Changing a minibinder against an archaeal CoA-binding domain protein

The target is a CoA-binding domain-containing protein from Archaea; the sequence may be just one domain of it. The binder is an 83-residue helical miniprotein.

Target sequence: MHGDHAWLSAIRTVHVIGAGLNEDRPANRSFHDMREHGYRMVPVHPRDAGSSILGRPIMPHPWSSGDPEMFVLFLSPQIVLKEVRKWVIASRNIPFLWLQPGAESEEVRELLDSASLDYSAGKCWVTTSKGEGIVCDDPIPSLP

Starting binder: SDPRFLRLVRELRDVLVQLPPNRRVAIKLLRAIVGGTPEAERLAREFAAKYNKSREDTREILRLVEEMVALIRERRRAAAAAQ

Predicted structure:
Amino acid sequence: MHGDHAWLSAIRTVHVIGAGLNEDRPANRSFHDMREHGYRMVPVHPRDAGSSILGRPIMPHPWSSGDPEMFVLFLSPQIVLKEVRKWVIASRNIPFLWLQPGAESEEVRELLDSASLDYSAGKCWVTTSKGEGIVCDDPIPSLP
Amino acid sequence: SDPRFLRLVRELRDVLVQLPPNRRVAIKLLRAIVGGTPEAERLAREFAAKYNKSREDTREILRLVEEMVALIRERRRAAAAAQ
């Protein structure tokens, strides 16, 4: 397991898709769990947009801000299919897609493969990042 | 993770991602290297051609990729011996 995800150390900006205010949801808990790791995290949740998590404004959709290296998807497979199809049709520059447990399915994998998108499935972002030692050893500058 | 590999990851990133869009391509290259796929050298040349304007930078990218592949092979041998 060590080293298999060492490439995560090159990721700076992550959009955490599905991260809203509900503390009982995995996306919110994972956002909190990763607060001191080396990622610049942007929470994305259509209904909770306008509020904040840990001082980070919640954005209404994934394309509202920035140019992330990765999306972490805390969504049902049906929602993943719907959203990814929209992104492909709109010719979005889709970053690496991390499918959290519960977001993947055979149909999702088939869509992503057919669109030649890069993704991870079957692994939890939080535990994988911690297992690779992704911590903030270097200051990550706050840039506009 | 191996400190030598993490250092090489940062060096490759620094050479390749002088502009923000290059980070995603660097991620793709790093994933190919870690996964041990035969595409790593091809991706390195494609990336260097697309985003690198000098022969010196291309040579450095290929050198870094070769070092990282060597470390991954070393690590795989060590892991196999431990099983």

The target's site includes helix residues Ala6, Trp7, Ser9 and Ala10, strand residues Phe96 and Asp118, and loop residues Arg12, Asp67, Glu69 and Asp137. Below, residues belong to the binder unless marked as the target's. Nothing here is measured in a lab: structures and outcomes alike are computed. Each step changes the running best, initially the starting binder.

Step 1. Claim: the variant with Lys28His and Arg31Val binds better than the running best. Agree or disagree? Result: Disagree; it is predicted to bind worse. Both changes remove a long, positive side chain from helix 2. Neither the starting binder nor this variant can be placed reliably on the target, so contacts offer no explanation.

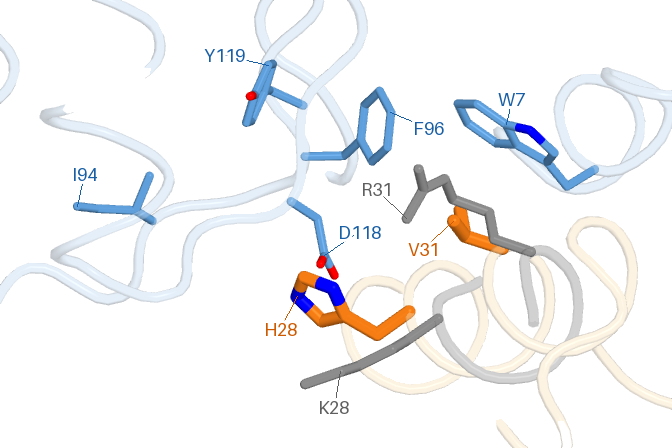
Arg31Val and Lys28His near target Trp7, Phe96 and Asp118, with old side chains gray, new ones orange and target residues blue. Only one of the repeated predictions is pictured each time, with dashes for its possible hydrogen bonds; only those that persist from model to model count as bonds in the text.

Step 2. What do Ile27Leu and Leu30Tyr do to complex formation? Result: It is predicted to be disfavoured. Within helix 2, one change moves a side chain's branch point and the other introduces an aromatic ring. The binding position stays uncertain, leaving the cause open.

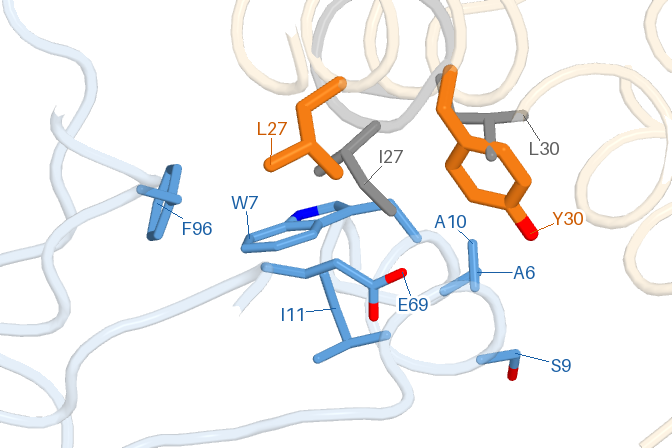
Ile27Leu and Leu30Tyr with target Trp7, Ile11, Glu69 and Phe96.

Step 3. Would dropping the variant with Leu6Val and Leu30Gln mean missing a better binder? Result: No; predicted binding declines. Valine shortens a hydrophobic side chain in helix 1, and glutamine makes one in helix 2 polar. Either might loosen the fold, though there are no trustworthy contacts to consult.

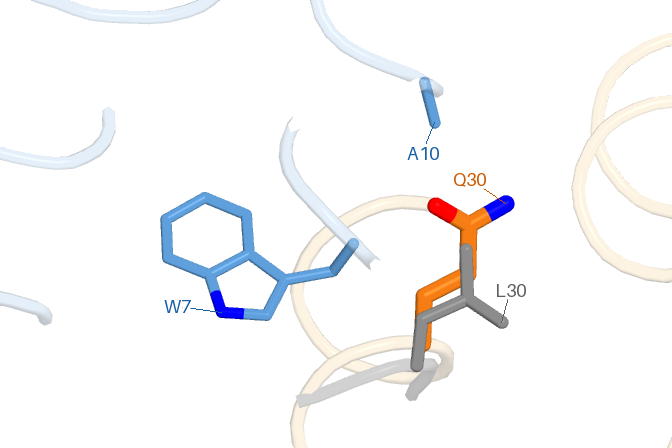
Leu30Gln with target Trp7 and Ala10.

Step 4. Compared with the running best, do Phe5Asn and Arg24Trp improve binding? Result: No, modelled binding declines. Helix 1 loses an aromatic ring, while helix 2 gains one in place of a charge. The binder still finds no definite seat on the target.

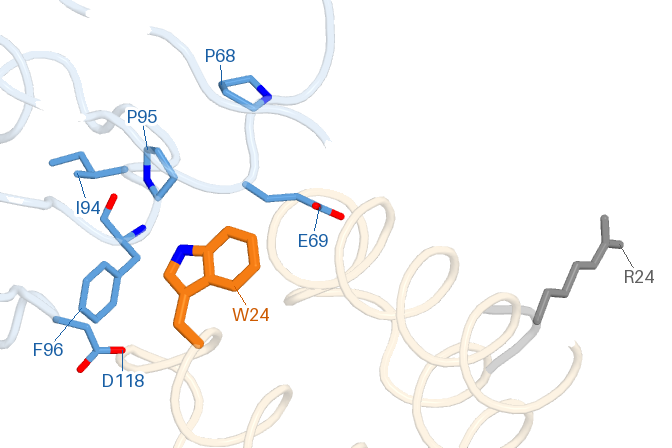
Arg24Trp with target Glu69, Ile94, Phe96 and Asp118, the old binder overlaid on the new pose.

Step 5. How should the variant with Arg10Gln and Arg31Gln rank against the running best? Result: Below it in predicted binding. Helices 1 and 2 each lose a positive charge. That might weaken attraction to the site's acidic residues, but the placement is too doubtful to tell.

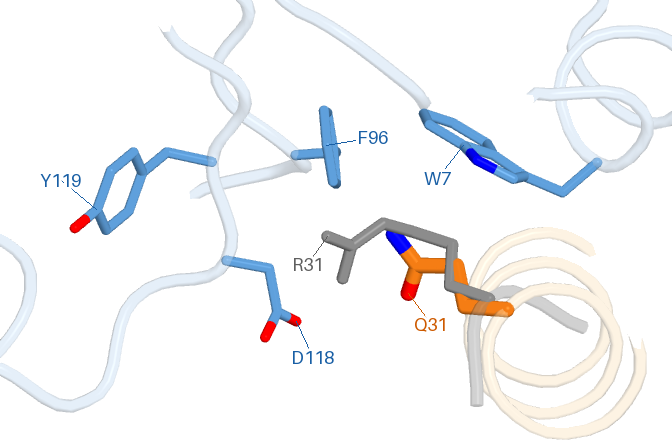
Arg31Gln with target Trp7, Phe96 and Asp118.

Step 6. Arg24Gln with Leu30Lys: good idea or bad idea for binding? Result: Bad idea; computed binding drops. The pair shifts a positive charge along helix 2 and sacrifices a leucine, with docking still unresolved. All three replacements of Leu30 fare worse, though each comes with a second change.

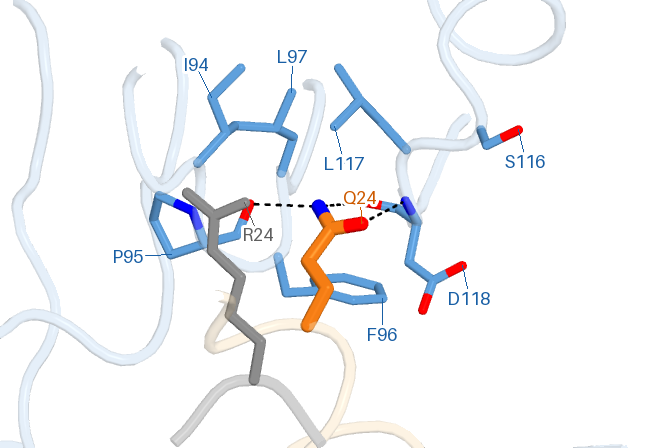
Arg24Gln with target Ile94, Phe96 and Asp118, the old binder overlaid on the new pose.

Step 7. Claim: Arg31Pro and Arg75Tyr make a better binder. Agree or disagree? Result: Disagree; the prediction is weaker binding. Proline lacks the backbone NH that a helix needs and may disturb helix 2, while tyrosine removes a charge from helix 4. No dependable interface emerges.

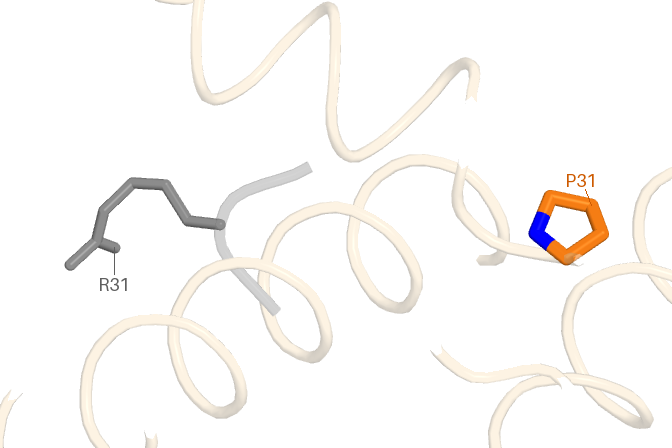
Arg31Pro, with the old binder overlaid on the new pose and no target residue close enough to draw.

Step 8. How do Arg23Glu and Arg24Glu affect complex formation? Result: It is expected to be less favourable. Two neighbouring charges in helix 2 turn from positive to negative. Repulsion from the site's acidic residues is plausible, but only a guess while the binder's position is unsettled.

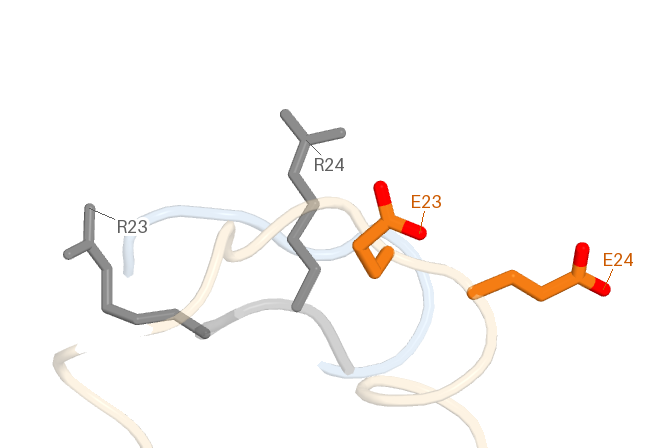
Arg24Glu and Arg23Glu, with the old binder overlaid on the new pose and no target residue close enough to draw.

Step 9. Would leaving out Lys28Arg with Arg31Met mean overlooking a better binder? Result: No; binding is predicted to fall. In helix 2, position 28 stays positive and position 31 becomes long but uncharged. Again there are no reliable contacts, and the starting binder remains the running best.

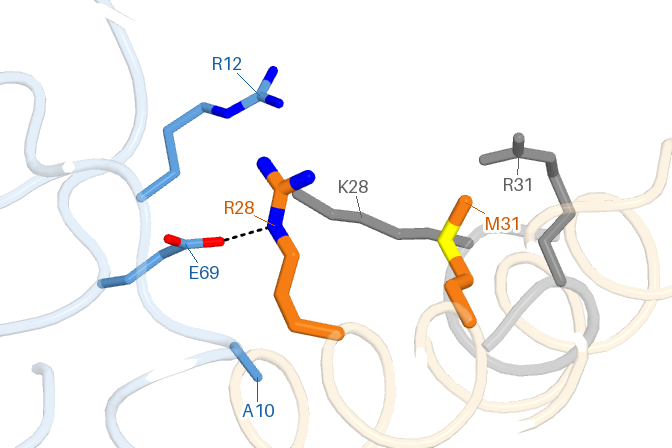
Arg31Met and Lys28Arg with target Ala10, Arg12 and Glu69.

Step 10. Do Arg23Ala and Lys28Arg improve on the running best? Result: Yes, predicted binding improves, and both changes are carried forward. A credible pose now appears. In helix 2, Ala23 rests against target Glu69, while Arg28 lies along target Asp118, forms a salt bridge with it and hydrogen-bonds to the backbone of target Ser116. Arginine's broad charged tip suits such double duty, and alanine may allow a closer approach than the bulky Arg23. Lys28Arg is also in the weaker step 9 variant, so it guarantees nothing, and neither change earns the credit alone.

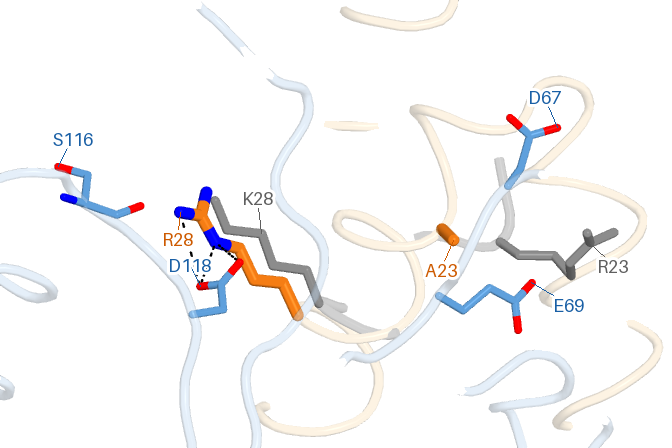
Arg23Ala and Lys28Arg with target Asp67, Glu69, Ser116 and Asp118.

Step 11. Where does the variant with Pro21Lys and Thr37Asn rank against the running best? Result: Far above it in predicted binding, and both changes are kept. Both sit in loops. Pro21 only grazes target Asn93, and Lys21 holds no lasting contact; neither does threonine or asparagine at 37. The contacts do not explain the gain. Altered loop shape or added positive charge might contribute.

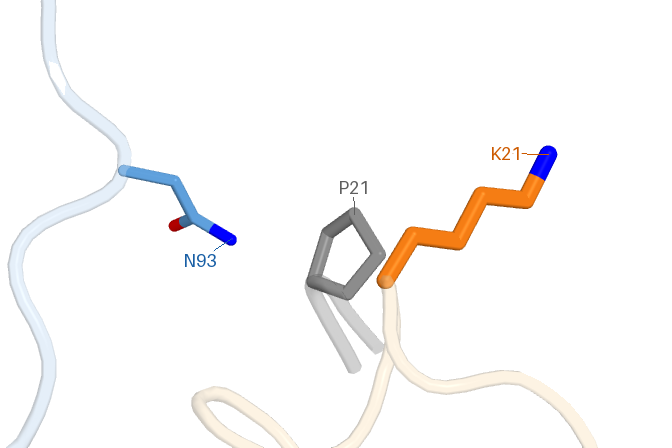
Pro21Lys with target Asn93.

Step 12. Phe5Leu with Ala79Glu: good or bad for binding? Result: Bad; modelled binding drops sharply, and the pose becomes unreliable. Phe5, in helix 1, leans on target Ala6 in the running best, and the smaller leucine may cover it less well. Ala79, in helix 4, has no regular contact, but the added negative charge could also matter.

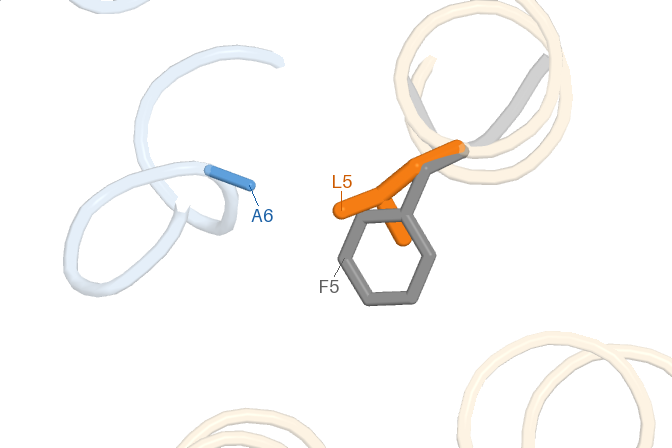
Phe5Leu with target Ala6, the variant overlaid on the earlier design's pose.

Step 13. Claim: Asn52Ala and Arg55Glu give a better binder. Agree or disagree? Result: Disagree; it is expected to bind worse. Neither loop position 52 nor position 55 in helix 4 consistently touches the target, before or after. Elsewhere, Asn22 gains a hydrogen bond to target Asn93 and Val9 loses touch with target Ala6. This suggests an indirect effect, perhaps a small shift in seating.

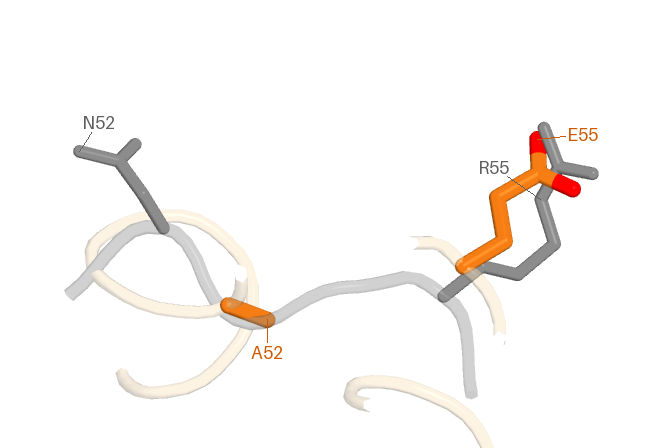
Asn52Ala and Arg55Glu, with no target residue close enough to draw.

Step 14. What do Ala26Arg and Ala79Glu mean for complex formation? Result: It is predicted to be strongly disfavoured. Neither alanine has a stable contact. Arg26, in helix 2, makes a salt bridge to target Glu69, Glu79 brushes target Met1, and Ile27 gains contact with target Phe96. However, Arg13 loses its own bridge to target Glu69, its hydrogen bond to the backbone of target Ala10 and its contact with target Arg12. The new arginine may displace a better-connected one, although Ala79Glu, shared with step 12, is also a suspect.

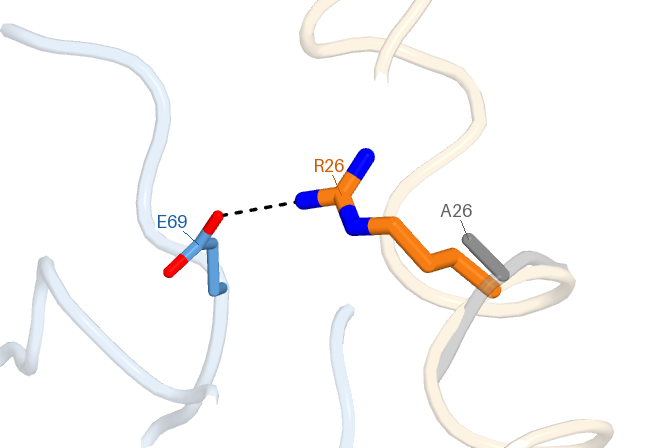
Ala26Arg with target Glu69.

Step 15. Would skipping Arg7Ala with Pro20Ser cost us a better binder? Result: No; computed binding falls steeply, and the placement turns uncertain. Arg7, in helix 1, has no persistent contact, whereas Pro20 sits against target Asp67. Serine may loosen a loop that proline's ring holds in shape, though the lost charge at 7 could contribute.

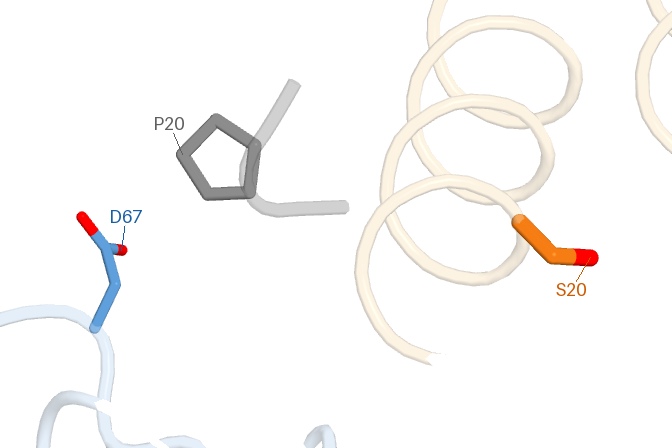
Pro20Ser with target Asp67, the variant overlaid on the earlier design's pose.

Step 16. Do Pro20Tyr and Arg28Asn improve binding over the running best? Result: No, predicted binding is far worse, with no convincing pose. Tyrosine puts a bulky side chain where the compact loop proline meets target Asp67. Asparagine, short and neutral, cannot reproduce Arg28's salt bridge to target Asp118. Either could account for the decline.

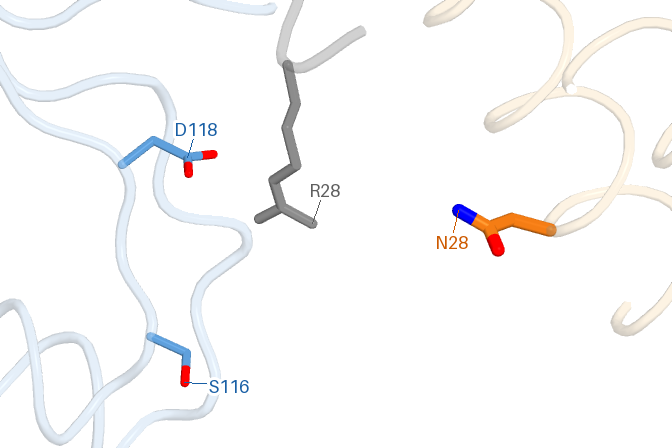
Arg28Asn with target Ser116 and Asp118, the variant overlaid on the earlier design's pose.

Step 17. How does the variant with Arg13Ala and Ala23Glu rank against the running best? Result: Far below it in predicted binding, and its docking is no longer dependable. Arg13, in helix 1, bridges to target Glu69, hydrogen-bonds to the backbone of target Ala10 and lies against target Ala10 and Arg12, despite the latter's like charge. Alanine offers neither that reach nor that charge. Glu23 also puts an acid where Ala23 touches target Glu69, so lost attraction and new repulsion may combine.

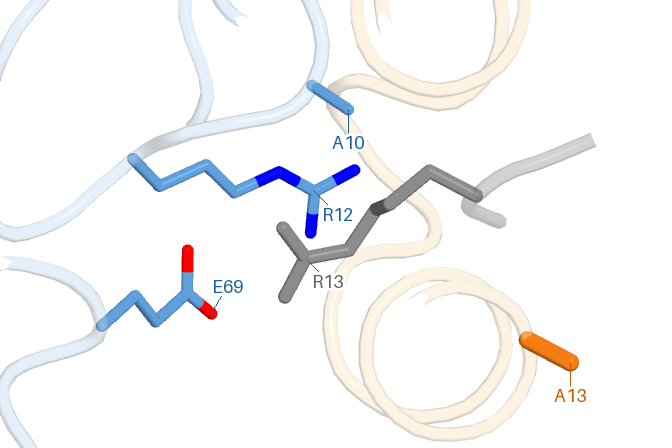
Arg13Ala with target Ala10, Arg12 and Glu69, the variant overlaid on the earlier design's pose.

The best design overall comes from step 11 and carries Pro21Lys, Arg23Ala, Lys28Arg and Thr37Asn. It is predicted to bind far better than the start, through a confidently modelled interface.

Final binder: SDPRFLRLVRELRDVLVQLPKNARVAIRLLRAIVGGNPEAERLAREFAAKYNKSREDTREILRLVEEMVALIRERRRAAAAAQ

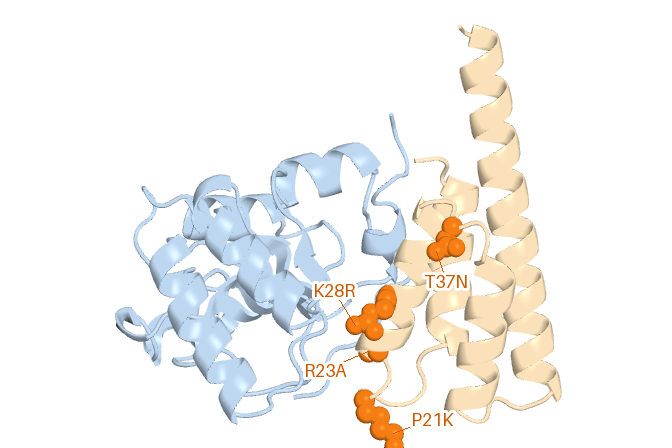
The whole final complex, with the target pale blue, the binder pale orange and side chains that differ from the start as orange spheres.

What does this target want? The predictions favour a largely hydrophobic patch over its helix around Trp7. Phe5, Leu6 and Val9 cover target Ala6; Val9, Ile27 and Val34 meet target Trp7; and Arg31 lies against target Trp7 and Phe96. Around that patch they favour matched charges: Arg13 with target Glu69, Arg28 with target Asp118, Arg10 with target Asp137 and Asp14 with target Arg12. Ser1 adds hydrogen bonds to target Glu132.

They also favour proline at 20 beside target Asp67, a small neutral residue at 23 beside target Glu69, and the pairing of Lys21 with Asn37, whose benefit is unexplained. They argue against an acid at 23 or 79, shortening Phe5, Arg13, Arg28 or Arg31, and adding a rival to Arg13 for target Glu69. Since every change comes in a pair, each of these preferences remains an inference.